Changing a minibinder against a Bacillus UPF0178 protein

The target was the UPF0178 protein HMPREF1015_00302 from Bacillus, or possibly one domain of it. Its site was a mostly helical surface, with hydrophobic patches bordered by polar and charged side chains. The binder was a 63-residue miniprotein with three helices. All structures and changes in binding described here came from computer prediction, and none was measured at the bench.

Target sequence: MNIFVDADSCPVKKEIISLANEYDLNVFFVASYKHQPSEEIGGIWKYVDSHFQAVDLFIVNHLQKGDLLITQDIGLASLATSKGGYAFSPRGNQYSESEMAYILDIRHLQAKARRSGRFEKGARPFTDADRKQFLKKVRRFLSKYEG

Starting binder: MRELTPEEAEARREMLEIVAEYGKKQSRKVVRILLYMYYRRMLRRGLDPEVVREIAEEALRRL

A model of the two together, with the target as the first chain:
């Protein structure tokens, strides 16, 4: 198992490194050149073009069956699970196939955009409680996977 | 059919390229997800939702 991280919007990078060290796993942070970190975090950093979909195509080409993805993007999470991987949000929630199948319908997205006039909304602030929940949930998962 | 803007024409070309490049290399589910993610990006950029939907449906029909 390798861990892939959608690094441009991930608030739990240090937590991921801690878990990876605990379970002796490699971490690949996938980031655009625009979002290079100002401090050393660890892990293996893979920089992709700022062109749209570059992260998605990196995941398609490199994530293998049994790998883990950390992302806030349900589209990218669905891509990982479709390849036989696992996906968690930075808040520690594992993405389910039933939730992803419903949300990924193009017709559903178009209807939602028409109603609101906007497609995106702001996320609520990320807290220390969210960090603890991420560690707890993902550690529980990793301890069971090691069979 | 009305003329596509340059940005809309590029979006169509790129969606059709996704199908052409990945349609035989990846499962239909993976390719549908790639098209969905592209469609979502175009909506965030402010492209006309009806035009981008028509382009996405054309790409899905060729899958």
């Amino acid at each position: 198992m390798n861990i892939f991280v959608d690094a441009d919007s991930c608030p739990v990078k240090k937590e991921i490194i801690s878990l990876a060290n605990e379970y002796d796993l490699n971490v690949f942070f996938v980031a655009s050149y625009k979002h290079q970190p100002s401090e050393e975090i660890g892990g293996i950093w893979k920089y992709v073009d700022s062109h749209f979909q570059a992260v998605d195509l990196f995941i398609v080409n490199h994530l293998q069956k049994g790998d883990l993805l950390i992302t806030q993007d349900i589209g990218l999470a669905s891509l990982a699970t479709s390849k036989g991987g696992y996906a968690f949000s930075p808040r520690g929630n594992q993405y389910s196939e039933s939730e992803m199948a419903y949300i990924l319908d193009i017709r559903h997205l178009q209807a939602k955009a028409r109603r609101s006039g906007r497609f995106e909304k702001g996320a609520r602030p990320f807290t220390d409680a969210d960090r603890k929940q991420f560690l707890k949930k993902v550690r529980r998962f990793l301890s069971k996977y090691e069979g | 059919m009305r003329e596509l803007t340059p940005e809309e024409a590029e979006a169509r070309r790129e969606m059709l390229e996704i199908v052409a490049e990945y349609g035989k290399k990846q499962s239909r589910k993976v390719v549908r997800i790639l098209l969905y993610m592209y469609y979502r990006r175009m909506l965030r950029r402010g492209l006309d939702p009806e035009v981008v939907r028509e382009i996405a449906e054309e790409a899905l029909r060729r899958l």

At the start, the binder's second helix ran across the site, touching target residues that included F52, L57, V60, L79, L104 and L109. Binder R40 and R41 formed salt bridges with target D73 and D56. Each mutant was made from the best design so far and compared with it.

The first mutant, M37->V, replaced a second-helix methionine that lay against target D56, G75 and L76. It ranked lower and was dropped. The complex could not be modelled reliably. Valine is shorter and branches at its beta carbon, so it may have fitted poorly against the target's glycine.

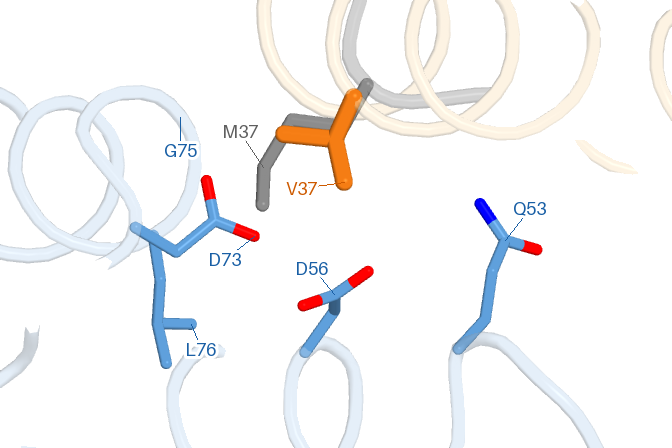
M37->V near target D56, G75 and L76, with the old side chain gray, the new one orange and target residues blue. The close-ups each come from a single predicted structure, whose polar contacts are dashed; the text goes by what most predictions agree on, which may be fewer bonds.

E14->D/Y22->Q altered the first helix, where E14 grazed target H51 and F52, and Y22 rested on L57 and V60. The calculation favored this pair, and it became the best design so far. D14 made no lasting contact, Q22 kept L57, and binder Q26 gained a hydrogen bond to target N61. Removing the ring may have let Q26 reposition, though neither change was tested alone.

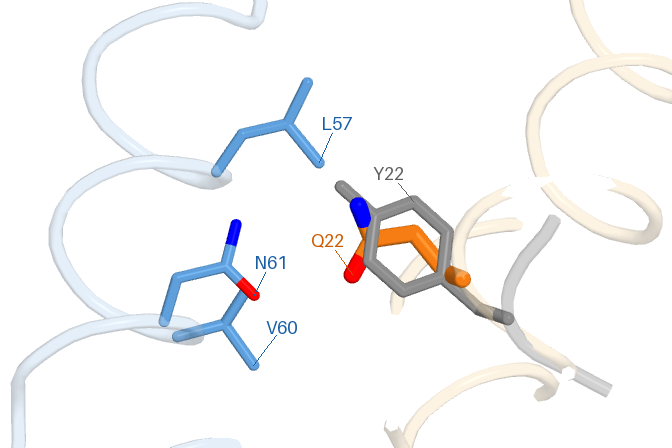
Y22->Q beside target L57, V60 and N61.

In L34->H/E50->S, the second-helix leucine had touched target L57 and L79, with a backbone hydrogen bond to Q53. E50, in the third helix, had bonded to target Q110 and R114. The mutant was predicted to be severely damaging and gave no dependable structure. A polar ring among leucines, the removal of a salt bridge, or both could have been responsible.

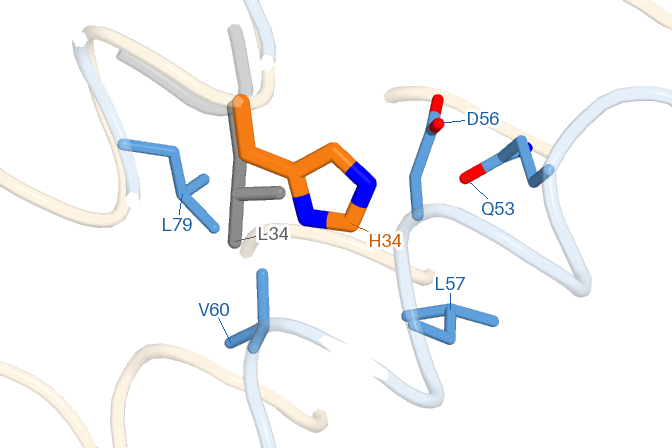
L34->H among target Q53, D56, L57, V60 and L79.

Y39->I replaced a second-helix tyrosine lying on target I106 and L109. It was predicted to be tolerated but was not kept. I39 held only I106, while binder L43 and P49 picked up contacts with target Q110 and R114, perhaps compensating.

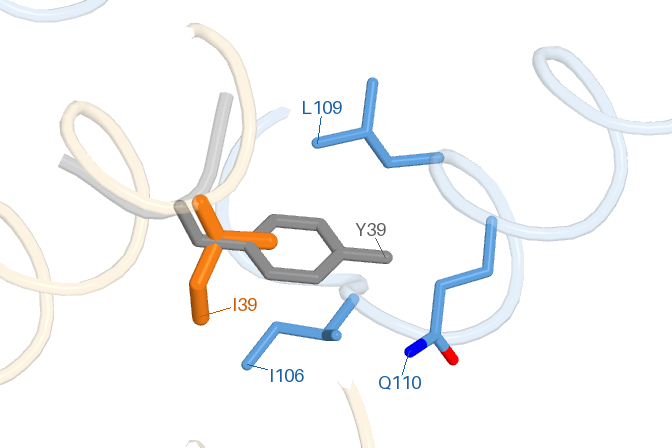
Y39->I near target I106, L109 and Q110.

Next came V30->P/M37->L. V30, early in the second helix, only brushed target V60, L79, S82 and K83, while M37 touched D56, G75, L76 and L79. This mutant was predicted to bind much more tightly and was carried forward. P30 settled against target S82 and K83, L37 kept D56 and G75, and binder Q26 gained a hydrogen bond to the backbone of target V60. Proline can suit a helix's first turn, and leucine favors helices while reaching farther than valine. Either might have improved the seating.

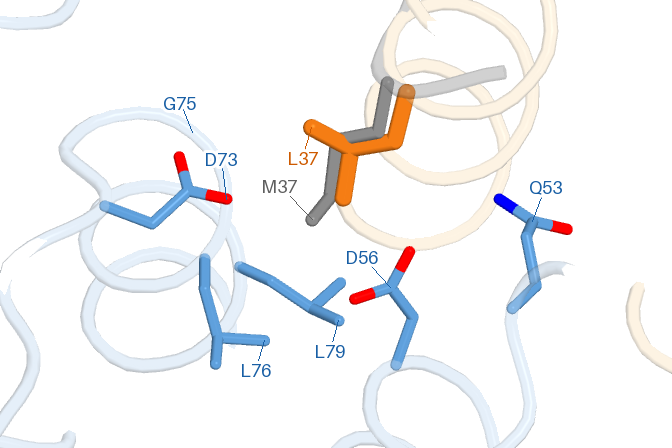
M37->L near target D56, G75, L76 and L79.

Q26->F/L34->Y put aromatic rings at two positions. Q26, in the loop before the second helix, had hydrogen-bonded to target N61, K83 and the V60 backbone, and L34 had nestled among D56, L57, V60 and L79. The pair was strongly disfavored by the calculation, which found no trustworthy arrangement. Phenylalanine cannot supply glutamine's hydrogen bonds, and tyrosine may have been too large for the leucine's space.

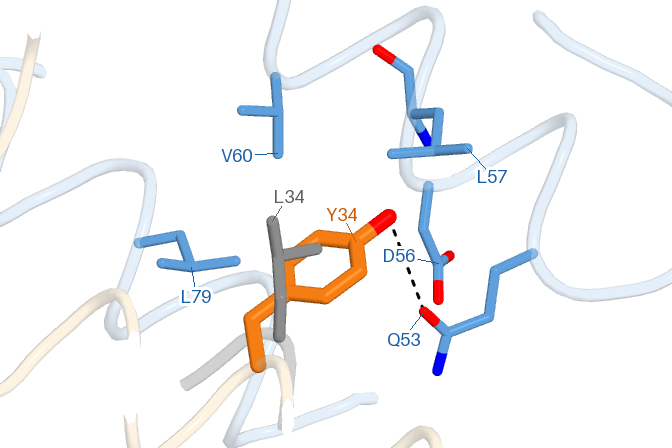
L34->Y among target Q53, D56, L57, V60 and L79.

R45->N/E50->I changed a second-helix arginine that skimmed target F52 and a glutamate that by now only skimmed Q110. The ranking hardly moved, and the pair was not adopted. Neither new residue held a contact, suggesting that both positions were peripheral in this design.

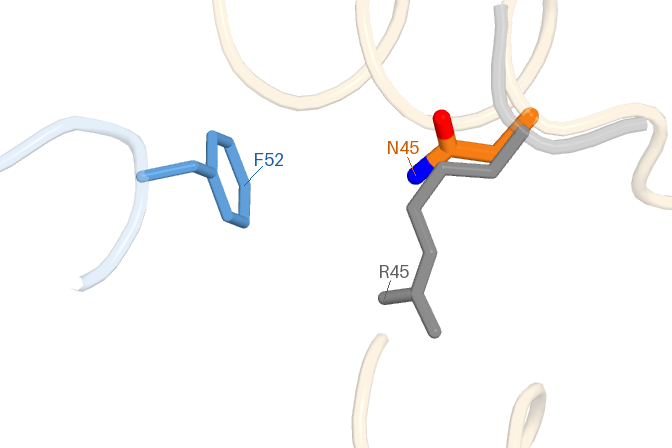
R45->N near target F52.

P49->A removed a third-helix proline whose backbone hydrogen-bonded to target Q110. The change was predicted to be neutral and was left behind. Alanine still touched Q110, but both that bond and one from binder Y39 to Q110 disappeared, so they probably contributed little.

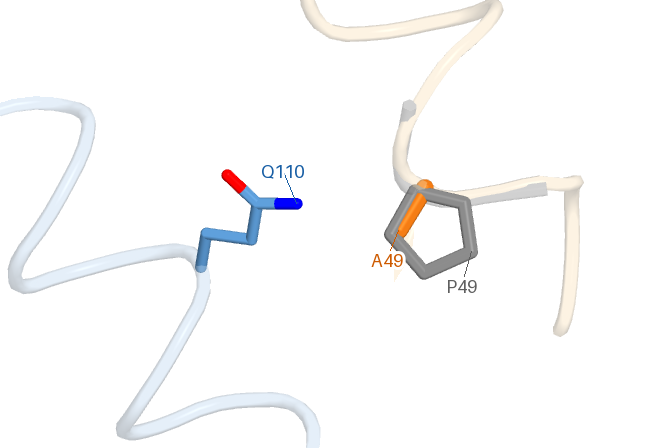
P49->A beside target Q110.

Late in the second helix, L43->M exchanged a leucine that leaned on target L109. This mutant ranked about level, so leucine stayed. Methionine kept the contact, as might be expected of a similarly sized hydrophobic side chain.

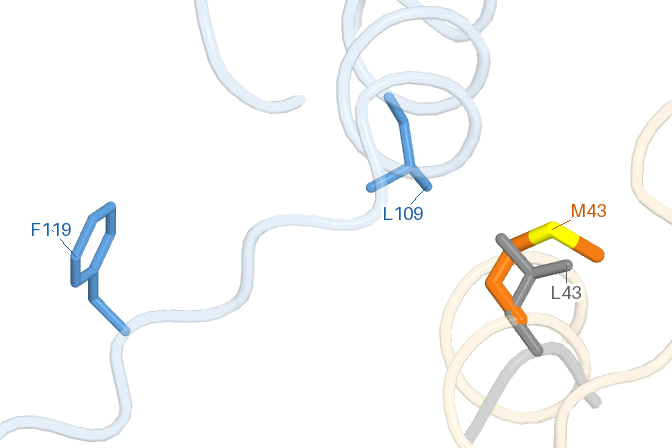
L43->M near target L109 and F119.

I33->F enlarged a second-helix residue sitting against target S78, L79 and L104. Weaker binding was predicted, and the change was discarded. Phenylalanine retained those neighbors and added S82, so the contacts alone did not explain the result. The rigid ring may have fitted less comfortably.

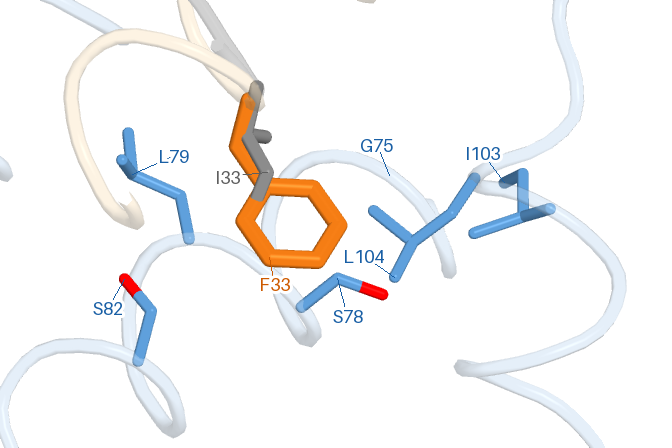
I33->F near target S78, L79, S82 and L104.

With R41->K, the second helix gave up an arginine that touched target F52 and paired with D56. The calculation showed no clear preference, and arginine remained. Lysine preserved the salt bridge without the F52 contact, suggesting that charge was the more useful feature.

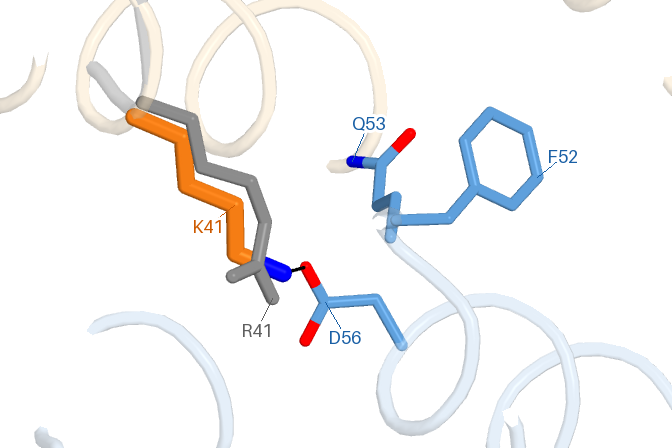
R41->K near target F52, Q53 and D56.

Y36->L replaced a second-helix tyrosine that lay across target I103, L104 and L109 and hydrogen-bonded to the I103 backbone. It was predicted to be advantageous and joined the best design so far. Leucine touched L104 and I106, and binder R53 also reached target I106. A compact aliphatic side chain apparently suited this hydrophobic patch well enough to outweigh the lost bond.

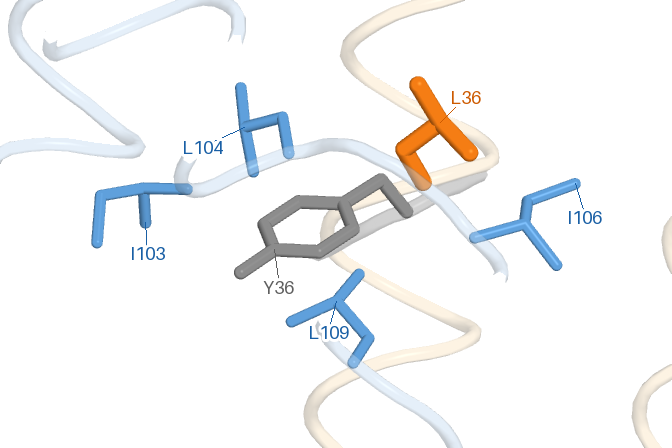
Y36->L among target I103, L104, I106 and L109.

E10->Q/V51->M/A56->L changed one first-helix and two third-helix residues, none in steady contact with the target. The mutant ranked higher, and all three changes were retained. Of these, only L56 reached the target, at I106, while binder Y39 regained its bond to target Q110. Extra hydrophobic cover for I106 was a plausible cause, but its share could not be separated from the other changes.

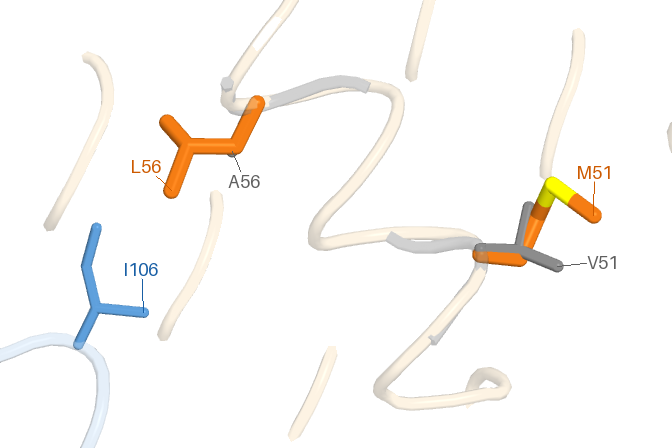
A56->L and V51->M, shown with target I106.

D14->Y/K25->L returned to the first helix, where D14 had no stable partner and K25 lightly touched target N61. Predicted binding became much weaker, and the pair was rejected. Y14 reached target H51, F52 and Q53, and L25 grazed V60. However, binder Q26, P30 and L34 lost their respective contacts with target N61, S82 and L79, suggesting that the binder had shifted from a better position.

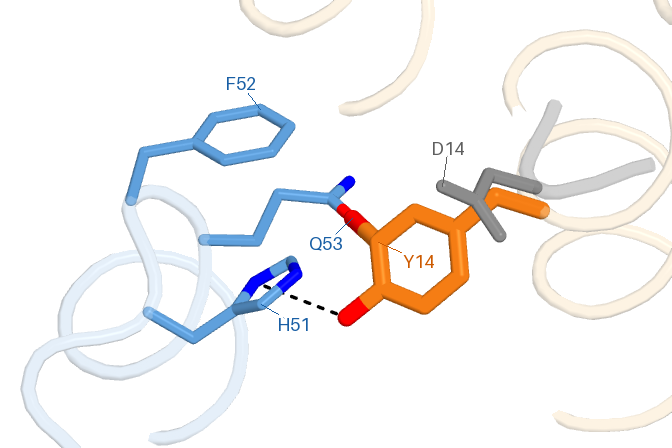
D14->Y beside target H51, F52 and Q53.

In L37->Y/Y38->F, the leucine had touched target G75 and L104, and the neighboring tyrosine F52 and Q53. The changes were predicted to be highly damaging, leaving the binder's placement uncertain. Crowding a ring against G75 seemed likelier to be the cause than removing a hydroxyl, although the two were not separated.

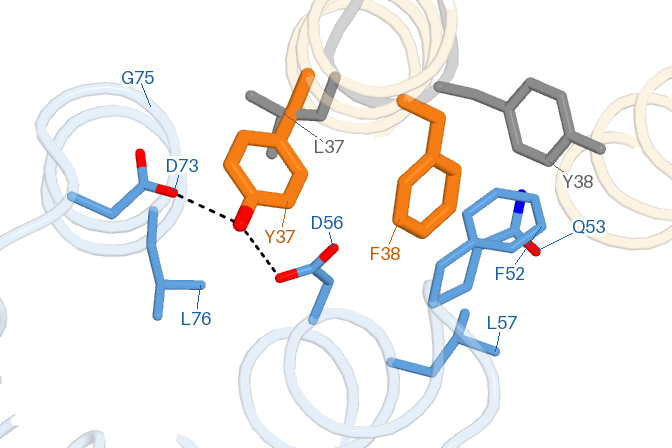
L37->Y/Y38->F near target F52, Q53, D56 and G75.

L34->I/L37->I/Y38->H changed those same two residues along with L34, which contacted target D56, L57, V60 and L79. This mutant ranked far lower and was set aside. I34 lost D56 and L57, I37 traded L104 for D56, and H38 kept F52 and Q53. Beta branching may have spoiled the central fit, consistent with the earlier valine at binder position 37, but histidine could also have contributed.

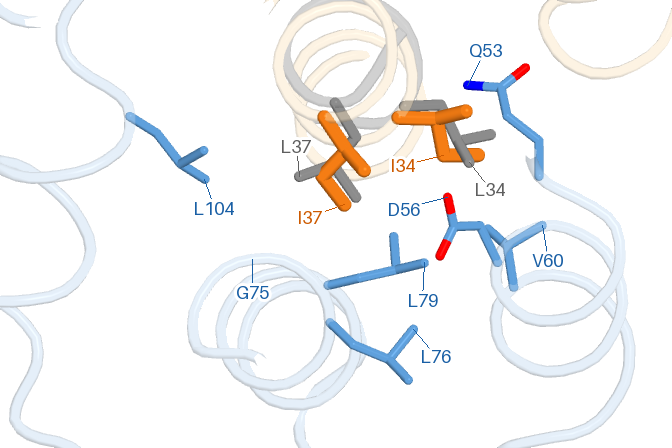
L34->I/L37->I near target D56, V60, G75, L79 and L104.

Y38->I/R53->Y replaced the tyrosine beside target F52 and Q53, and a third-helix arginine that touched target I106 and hydrogen-bonded to Q110. The pair was predicted to be tolerated, without a gain, and was not kept. I38 retained its neighbors, and binder Y53 kept only I106. Neither the ring at position 38 nor the arginine's bond appeared essential.

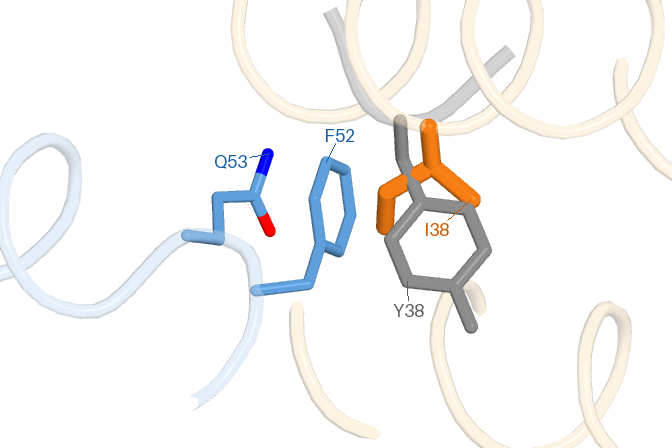
Y38->I beside target F52 and Q53.

The best design overall carried E10->Q/E14->D/Y22->Q/V30->P/Y36->L/M37->L/V51->M/A56->L. It ranked far above the start, with a confidently predicted interface.

Final binder: MRELTPEEAQARRDMLEIVAEQGKKQSRKPVRILLLLYYRRMLRRGLDPEMVREILEEALRRL

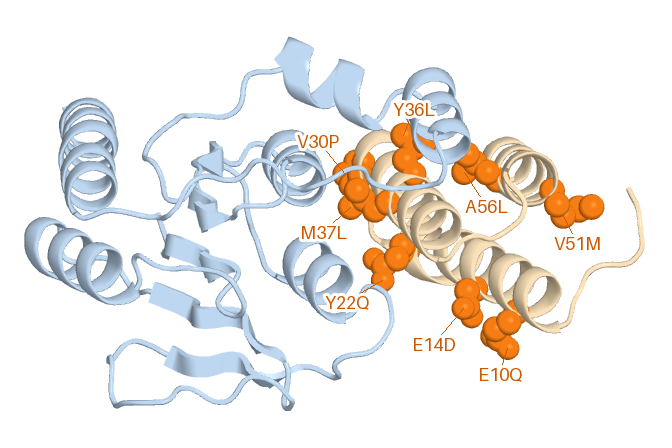
The final complex, with the target pale blue, the binder pale orange and side chains differing from the start as orange spheres.

Against this target, the predictions favored a second helix carrying medium-sized aliphatic side chains: I33 at target S78 and L79, L34 among L57, V60 and L79, and L37 over G75. Near target I106 they favored leucine at binder position 36 and, less certainly, at 56. At the other end, the best design placed binder P30 against target S82 and K83, with Q26 supplying hydrogen bonds. Positive charges at binder positions 40 and 41 matched target D73 and D56, though only 41 was varied. Binder positions 38, 39, 43, 45 and 49 appeared more forgiving.

The predictions argued against phenylalanine at binder position 33 and valine at 37. From combined changes only, they also cautioned against rings or isoleucine at 34 and 37, replacing Q26 with phenylalanine, and hydrophobic replacements at 14 and 25. Added contacts did not by themselves make a design rank higher, and keeping the central helix well seated appeared to matter more.